# A nanobody against a FeoA-like protein from Anaerocolumna

The starting design was a nanobody set against a largely helical face of its target, a ferrous iron transporter FeoA-like domain-containing protein from Anaerocolumna.

Target: MSLALAGIGETRVIVDFTGKDEIKRHLQDMGFVKGESVKLLSENESGLILLVKGVRVAINKGLASKIMVA

Starting nanobody: QVQLQESGGGLVQPGGSLRLSCAASGDVTDDFDFGWYRQAPGHQRELVAVKHDDGSAVYTESVKGRFTISRDNARKMVYLQMNSLKPEDTAVYYCNAWRLDTRSPDFPQYDYWGQGTQVTVSS

Folding the sequences together gives this model.
């Protein structure tokens, strides 16, 4: 499923990405890599607040939609 | 700048169908993702569907198998075909256009919204 659809408090594992290689590289530079756990801490109209590798990361829903999780 | 104009909303009975349209104008490039969001009274705006620039699509679980997002890049049109409509689909539906500009070193994001179109499903 897409990370953009995760519920608050859910922990998911990154399994794939969609989009161009430059976008995938950008996501990897932010800490989103296959096999990494991601927890949705909060959601608002501008995006998602996530916990990734122990760090809070803010991401737009459009960009989150390109991250596939299980 | 990008401008989005939704149309096709209306009143429909449960089980009915509607097709929403979104006309995009301005600096529309082929690296945009397009989406449909909806907001019911008293609720936060929620993602319904996204059509990525690579042709892949994402749908919220409650609409899978009933709604289909499509795009016509030549006409700069985005559509949401809504079948088997239910009262819980009642909302204002917003067209969204989003892109990440990978040609700029700081990867700026551009996020545009339409004014919305009302969909009402009532018995």
């Amino acid at each position: 499923m897409s990370l953009a659809l995760a519920g608050i408090g859910e922990t998911r594992v990154i399994v794939d990405f969609t989009g161009k290689d430059e976008i995938k590289r950008h996501l990897q530079d932010m800490g989103f890599v296959k096999g990494e756990s991601v927890k949705l801490l909060s959601e608002n109209e501008s995006g998602l607040i996530l916990l990734v590798k122990g760090v809070r990361v803010a991401i737009n829903k459009g960009l989150a939609s390109k991250i596939m999780v299980a | 700048q990008v401008q989005l104009q939704e149309s096709g909303g209306g009143l429909v009975q449960p089980g009915g169908s509607l097709r929403l349209s979104c006309a995009a104008s301005g600096d529309v490039t082929d690296d945009f993702d397009f989406g449909w969001y909806r907001q019911a009274p008293g609720h936060q705006r929620e993602l319904v569907a996204v059509k990525h620039d690579d042709g892949s699509a994402v749908y919220t679980e409650s609409v899978k198998g009933r709604f289909t997002i499509s795009r016509d890049n030549a006409r700069k049109m985005v559509y949401l075909q809504m079948n088997s409509l239910k009262p819980e689909d009642t909302a204002v539906y917003y067209c969204n256009a989003w892109r990440l500009d990978t040609r700029s070193p700081d990867f700026p994001q551009y996020d545009y919204w339409g004014q919305g179109t009302q969909v009402t499903v009532s018995s």

Numbering is sequential along each chain, without an antibody scheme. In CDR3, Trp98 lay against target Asn60, Gly62, Leu63 and Lys66, while Leu100, Thr102 and Phe107 met target Ile23, Glu22 and His26, respectively. CDR1 Asp33 formed a salt bridge with target Lys66, and CDR2 His52 hydrogen-bonded to target Ser65. Binder Leu47 and Val58 rested on target Leu5.

All structures and outcomes here are a model's predictions, plausible but untested by experiment.

## Around the target's Lys61–Lys66 helix

The swap D33E was computed to be unfavorable. Binder Asp33 had paired with target Lys66, whereas the glutamate variant could not be placed reliably. Since the charge was preserved, the extra length may have been the difficulty. Asp33 stayed.

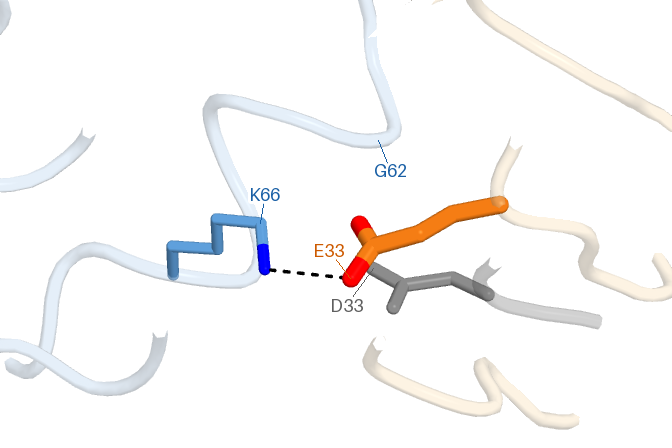
D33E beside target Gly62 and Lys66, with the old side chain gray, the new one orange and target residues blue. Here and below, any dashes link polar atoms that lie close in one sampled model; only those that persist from model to model count as bonds in the text.

W98Y improved predicted binding and became the best design so far. Tyrosine still lay against target Asn60, Gly62 and Leu63, but gave up the Lys66 contact and the hydrogen bond to Asn60. Binder Asp111 now bonded to that asparagine, and binder Thr102 reached target Ile23, so the smaller ring perhaps let its neighbors settle closer.

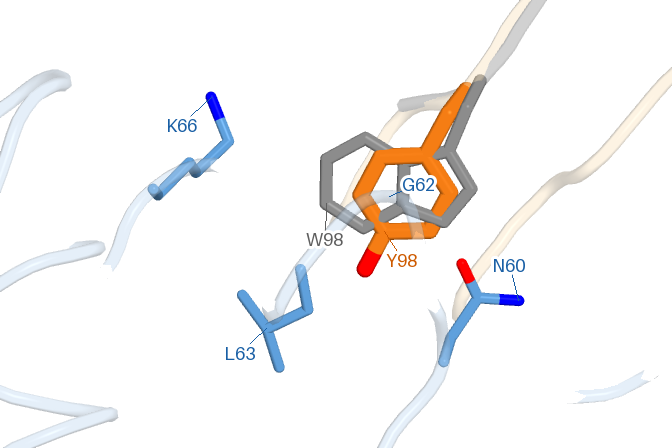
W98Y with target Asn60, Gly62, Leu63 and Lys66.

With V58D/F107I/Q109L, the modelled interaction got stronger, and all three swaps were carried forward. Asp58 added target Met1 to valine's contacts. Where Phe107 had met only target His26, Ile107 also reached Ile23 and Leu63 and made a backbone hydrogen bond to Asn60. Leu109 replaced a glancing contact with packing against target Asn60 and Lys61.

The nanobody also shifted: its Asp53 paired with target Lys66 and its Asn96 bonded to target Lys61, while its His52 and Tyr98 lost contacts. No single swap could be credited.

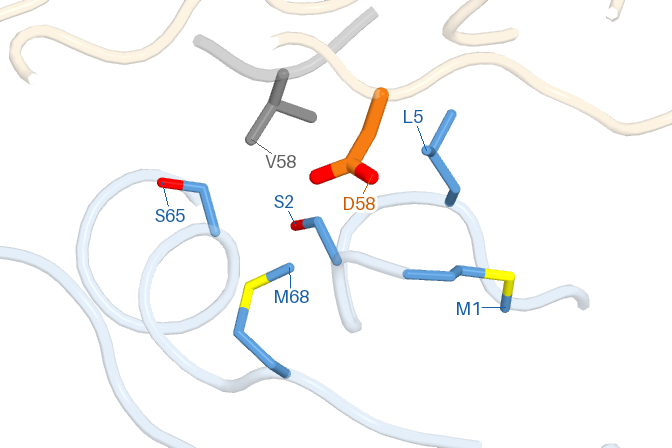
V58D with target Met1, Ser2, Leu5, Ser65 and Met68.

L109G greatly reduced predicted binding and was dropped. Leucine's packing against target Asn60 and Lys61 vanished, and binder Ile107 left target Ile23. Glycine has no side chain and frees the backbone, so it may have loosened the surrounding loop as well.

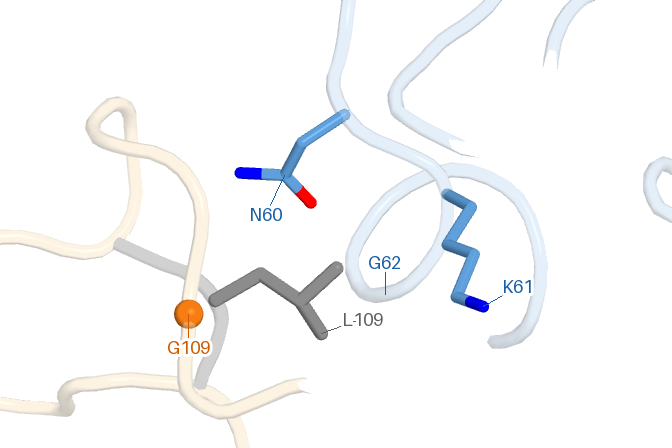
L109G with target Asn60, Lys61 and Gly62.

D53S left predicted binding essentially unchanged. The salt bridge to target Lys66 dwindled to a faint contact, suggesting that it had contributed little, as is common when charges can be solvated by water instead. The best design so far kept Asp53.

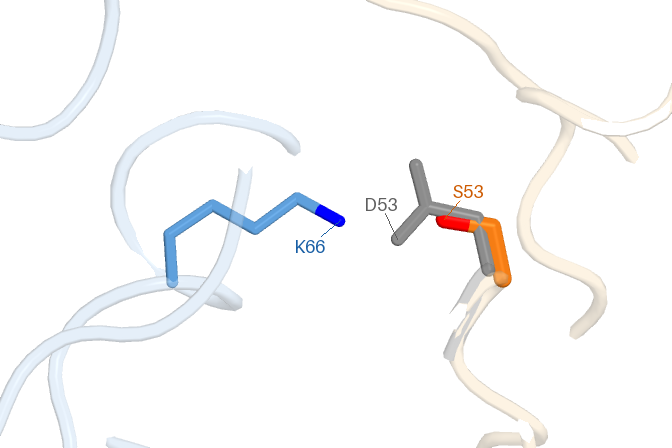
D53S beside target Lys66.

D53S/I107L/L109E was computed to be strongly unfavorable and was discarded. Ser53 again only brushed target Lys66. Leu107 lost isoleucine's hold on target Ile23, His26 and Leu63 and merely grazed Asn60, while Glu109 found no lasting partner. Because D53S alone had been neutral, the cost probably came from one or both CDR3 swaps.

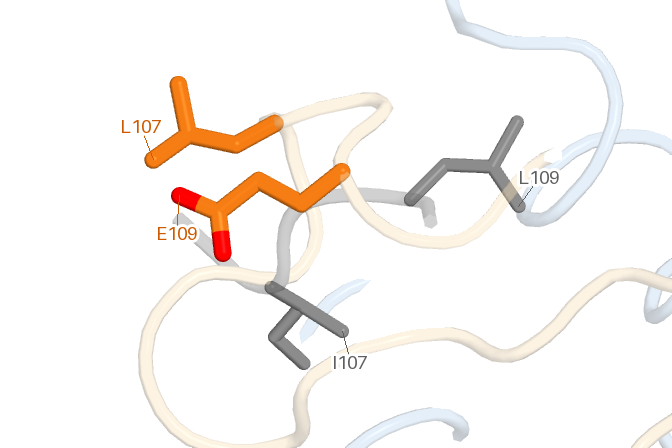
I107L/L109E, with the old binder laid onto the new pose and no target residue near enough to draw.

For D53Q/N96S/D111L, the modelled interaction got much weaker, and the variant was set aside. Gln53 left target Lys66 and only skimmed Lys20. Neither Ser96 nor Leu111 held a stable contact, so target Lys61 lost both its hydrogen bond and its salt bridge. Stripping this lysine of polar partners was a plausible cause, though not an isolated one.

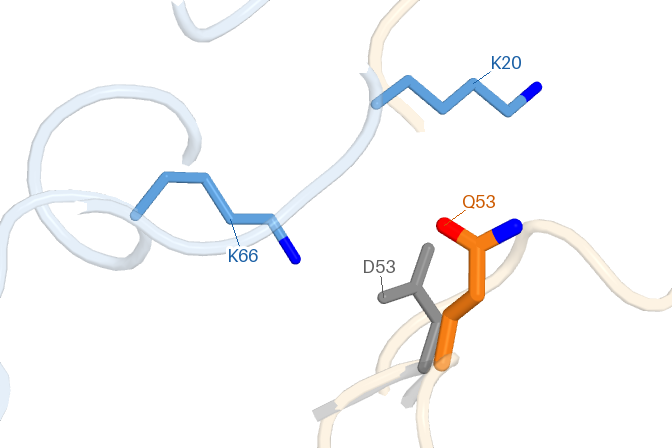
D53Q with target Lys20 and Lys66.

## The target's N-terminus and the CDR3 contacts

D58E/Y59H/L100I reduced predicted binding and was not kept. Glu58 retained aspartate's contacts and added hydrogen bonds to target Ser2, while His59, like tyrosine, hardly reached target Leu5. Ile100 kept target Ile23, Gly62 and Leu63 but lost Lys66. Hydrogen bonds from binder Asp54 to target Thr18 and binder Tyr98 to target Ser65 also disappeared, so the losses may have outweighed the gains.

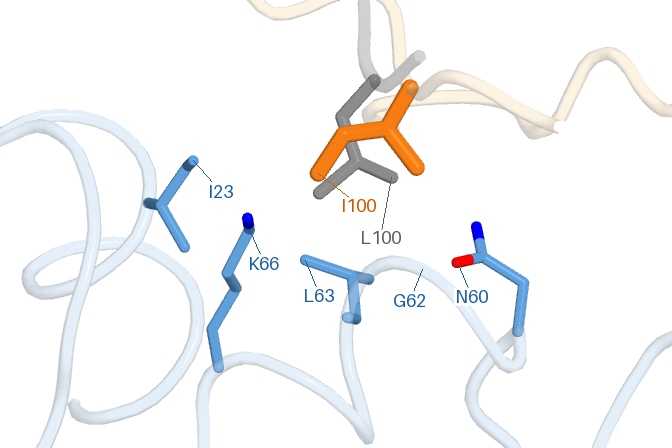
L100I with target Ile23, Asn60, Gly62, Leu63 and Lys66.

Y98W/L109V was computed to be favorable and became the best design so far. The restored tryptophan lay against target Lys61, giving up tyrosine's contacts with Gly62 and Ser65. Val109 moved the other way, from target Lys61 to Gly62, while keeping Asn60. Binder Val50 and Thr60 closed on target Leu5, and binder Asp58 hydrogen-bonded to the backbone of target Ser2. Tyrosine had been preferred earlier, so the choice of ring seemed to depend on its surroundings.

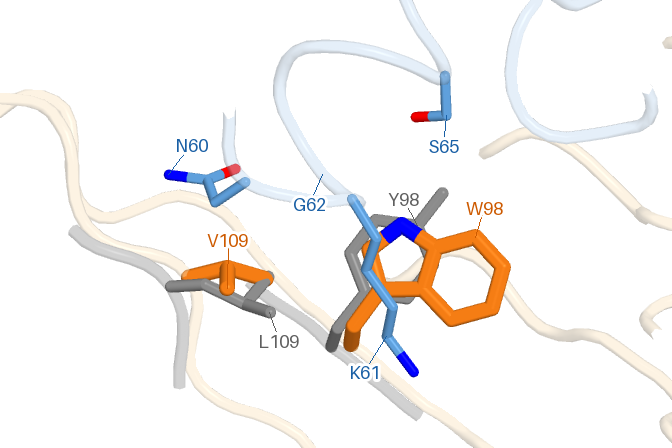
Y98W/L109V with target Asn60, Lys61, Gly62 and Ser65.

The reversion D58V made the modelled interaction much weaker, so Asp58 stayed. Valine touched target Ser2 and Leu5 but lost Met1, and its side chain could not accept the backbone hydrogen bond. Binder Val50 and Thr60 also came away from target Leu5. Aspartate may have been pinning this edge of the interface in place.

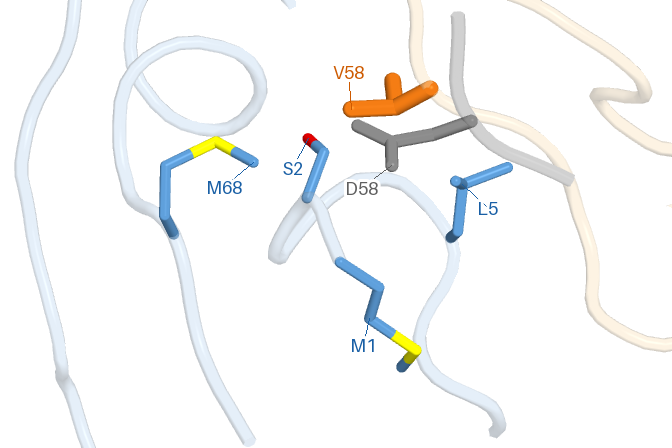
D58V with target Met1, Ser2, Leu5 and Met68.

Predicted binding was sharply reduced by D58F/L100V, and neither swap was retained. Phe58 touched target Met1, Ser2 and Met68 without aspartate's hydrogen bond, and the shorter Val100 lost target Gly62 and Lys66. Binder His52 gained hydrogen bonds, but binder Val50 and Thr60 again left target Leu5.

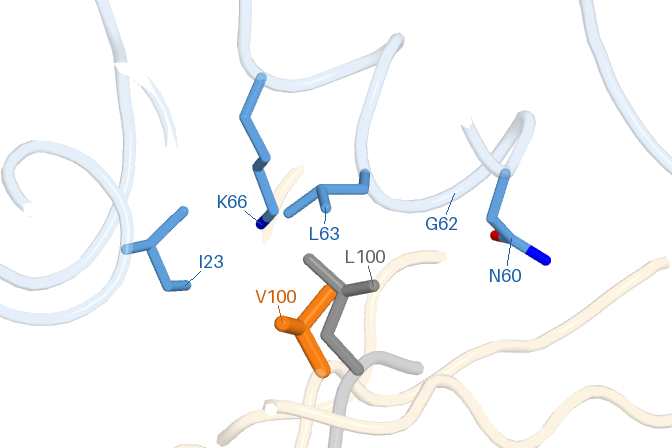
L100V with target Ile23, Asn60, Gly62, Leu63 and Lys66.

A57S/V109Q was computed to be unfavorable and was left behind. Neither alanine nor serine at binder position 57 engaged the target consistently. Gln109 lost valine's packing against target Asn60 and Gly62, and binder Ile107 let go of target Ile23, His26 and Asn60. As with glycine and glutamate, this suggested that position 109 needed a hydrophobic side chain.

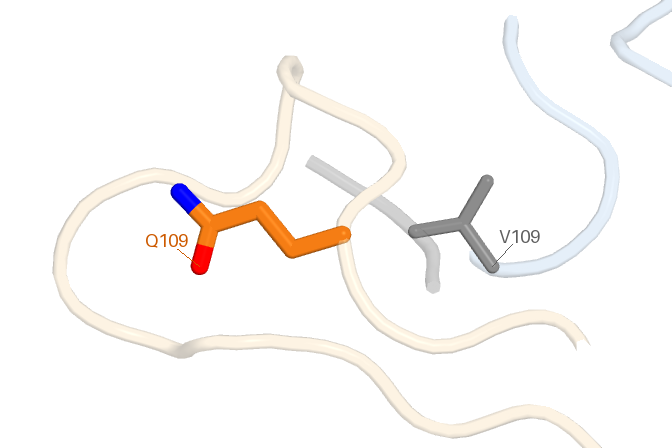
V109Q, with the old binder overlaid on the new pose and no target residue close enough to show.

## The patch around target Ile23 and Leu63

With L100G/D111S, the modelled interaction got far weaker, and the variant was rejected. Leu100 had spanned target Ile23, Gly62, Leu63 and Lys66, whereas glycine offered only a backbone hydrogen bond to Lys66. Ser111 lost the salt bridge to target Lys61 and just grazed Glu45. The nanobody moved, and its Thr102 and Ile107 left target Ile23. Either swap could have been responsible.

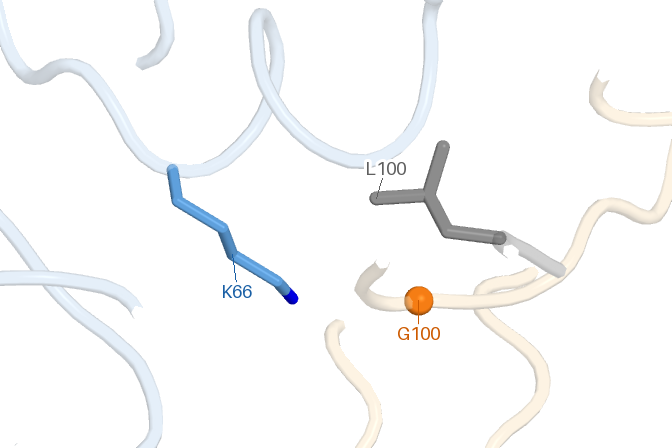
L100G beside target Lys66, with the old binder laid onto the new pose.

H52L/Y59L/L100R was computed to be highly unfavorable and went no further. No reliable placement emerged, so new contacts could not explain the result. Binder His52 and Tyr59 had been marginal contacts, making the charged arginine, in place of a leucine lying against hydrophobic residues and target Lys66, the likeliest suspect.

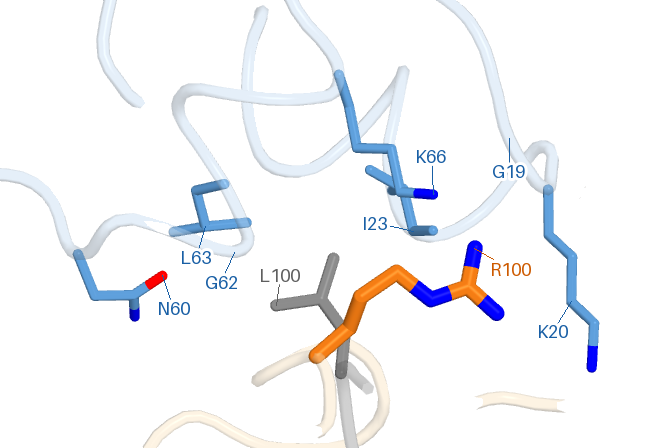
L100R with target residues including Lys20, Ile23, Leu63 and Lys66.

L100S/P105L greatly reduced predicted binding and was not adopted. The small, polar Ser100 kept only a trace of contact with target Lys66, and binder Thr102 and Ile107 lost target Ile23. Leu105 reached target Met30, where proline had only brushed His26, but this apparently could not compensate.

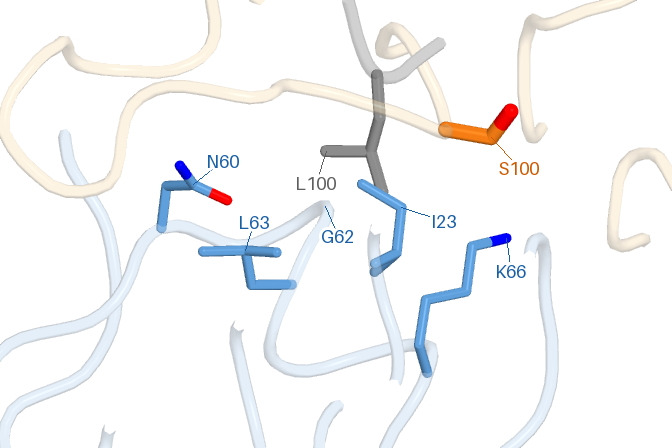
L100S with target Ile23, Asn60, Gly62, Leu63 and Lys66.

L100F/I107A made the modelled interaction much weaker, leaving the best design so far in place. Phe100 touched the same residues as leucine, but Ala107 kept only target His26. Binder Val50, Asp58 and Thr60 also lost contacts near the target's N-terminus. Too little bulk at 107, too much at 100, or both may have unseated the nanobody.

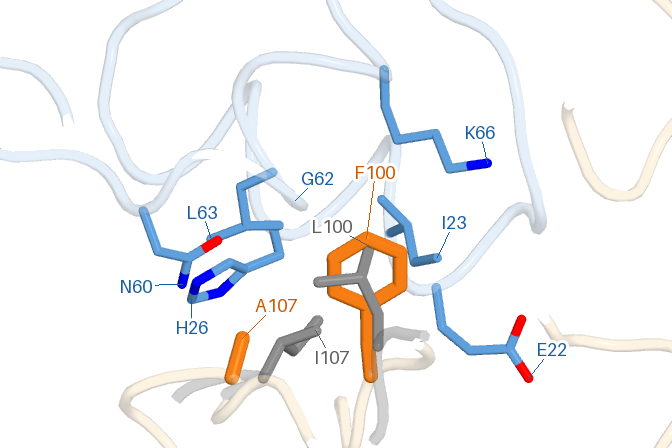
L100F/I107A with target residues including Ile23, His26, Asn60, Leu63 and Lys66.

## The whole interface

The best design overall carried V58D/F107I/Q109V, with position 98 back at tryptophan. Its predicted binding was greatly improved over the start, and its interface was modelled with confidence.

Final nanobody: QVQLQESGGGLVQPGGSLRLSCAASGDVTDDFDFGWYRQAPGHQRELVAVKHDDGSADYTESVKGRFTISRDNARKMVYLQMNSLKPEDTAVYYCNAWRLDTRSPDIPVYDYWGQGTQVTVSS

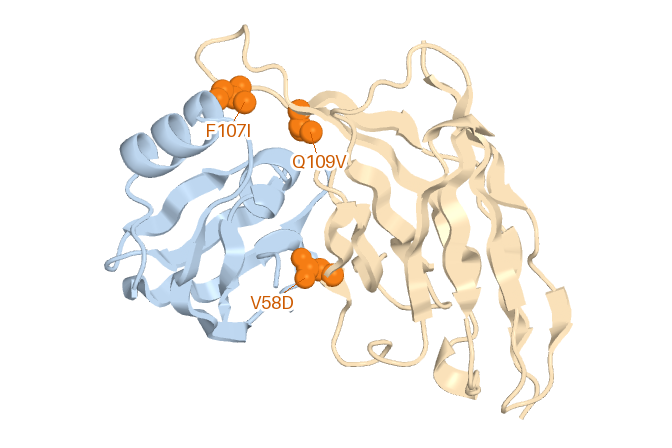
The final complex, with the target pale blue, the binder pale orange and side chains that differ from the start as orange spheres.

The predictions favored a binder with aliphatic side chains in CDR3: Leu100 and Ile107 over target Ile23 and Leu63, and valine or leucine at 109 against target Asn60. Near the target's N-terminus, they favored binder Asp58 bonding to the backbone of target Ser2, with binder Leu47, Val50 and Thr60 around target Leu5. Target Lys61 was met by the binder's aromatic Trp98, polar Asn96 and acidic Asp111. Of the binder aspartates paired with target Lys66, Asp53 appeared dispensable, whereas Asp33 was preferred to glutamate.

The predictions argued against glycine or polar residues at 109 and against a hydrophobic replacement for Asp58. Variants that replaced Leu100 or Ile107, or removed the polar partners of target Lys61, were also disfavored, although those swaps were only tried in combination with others.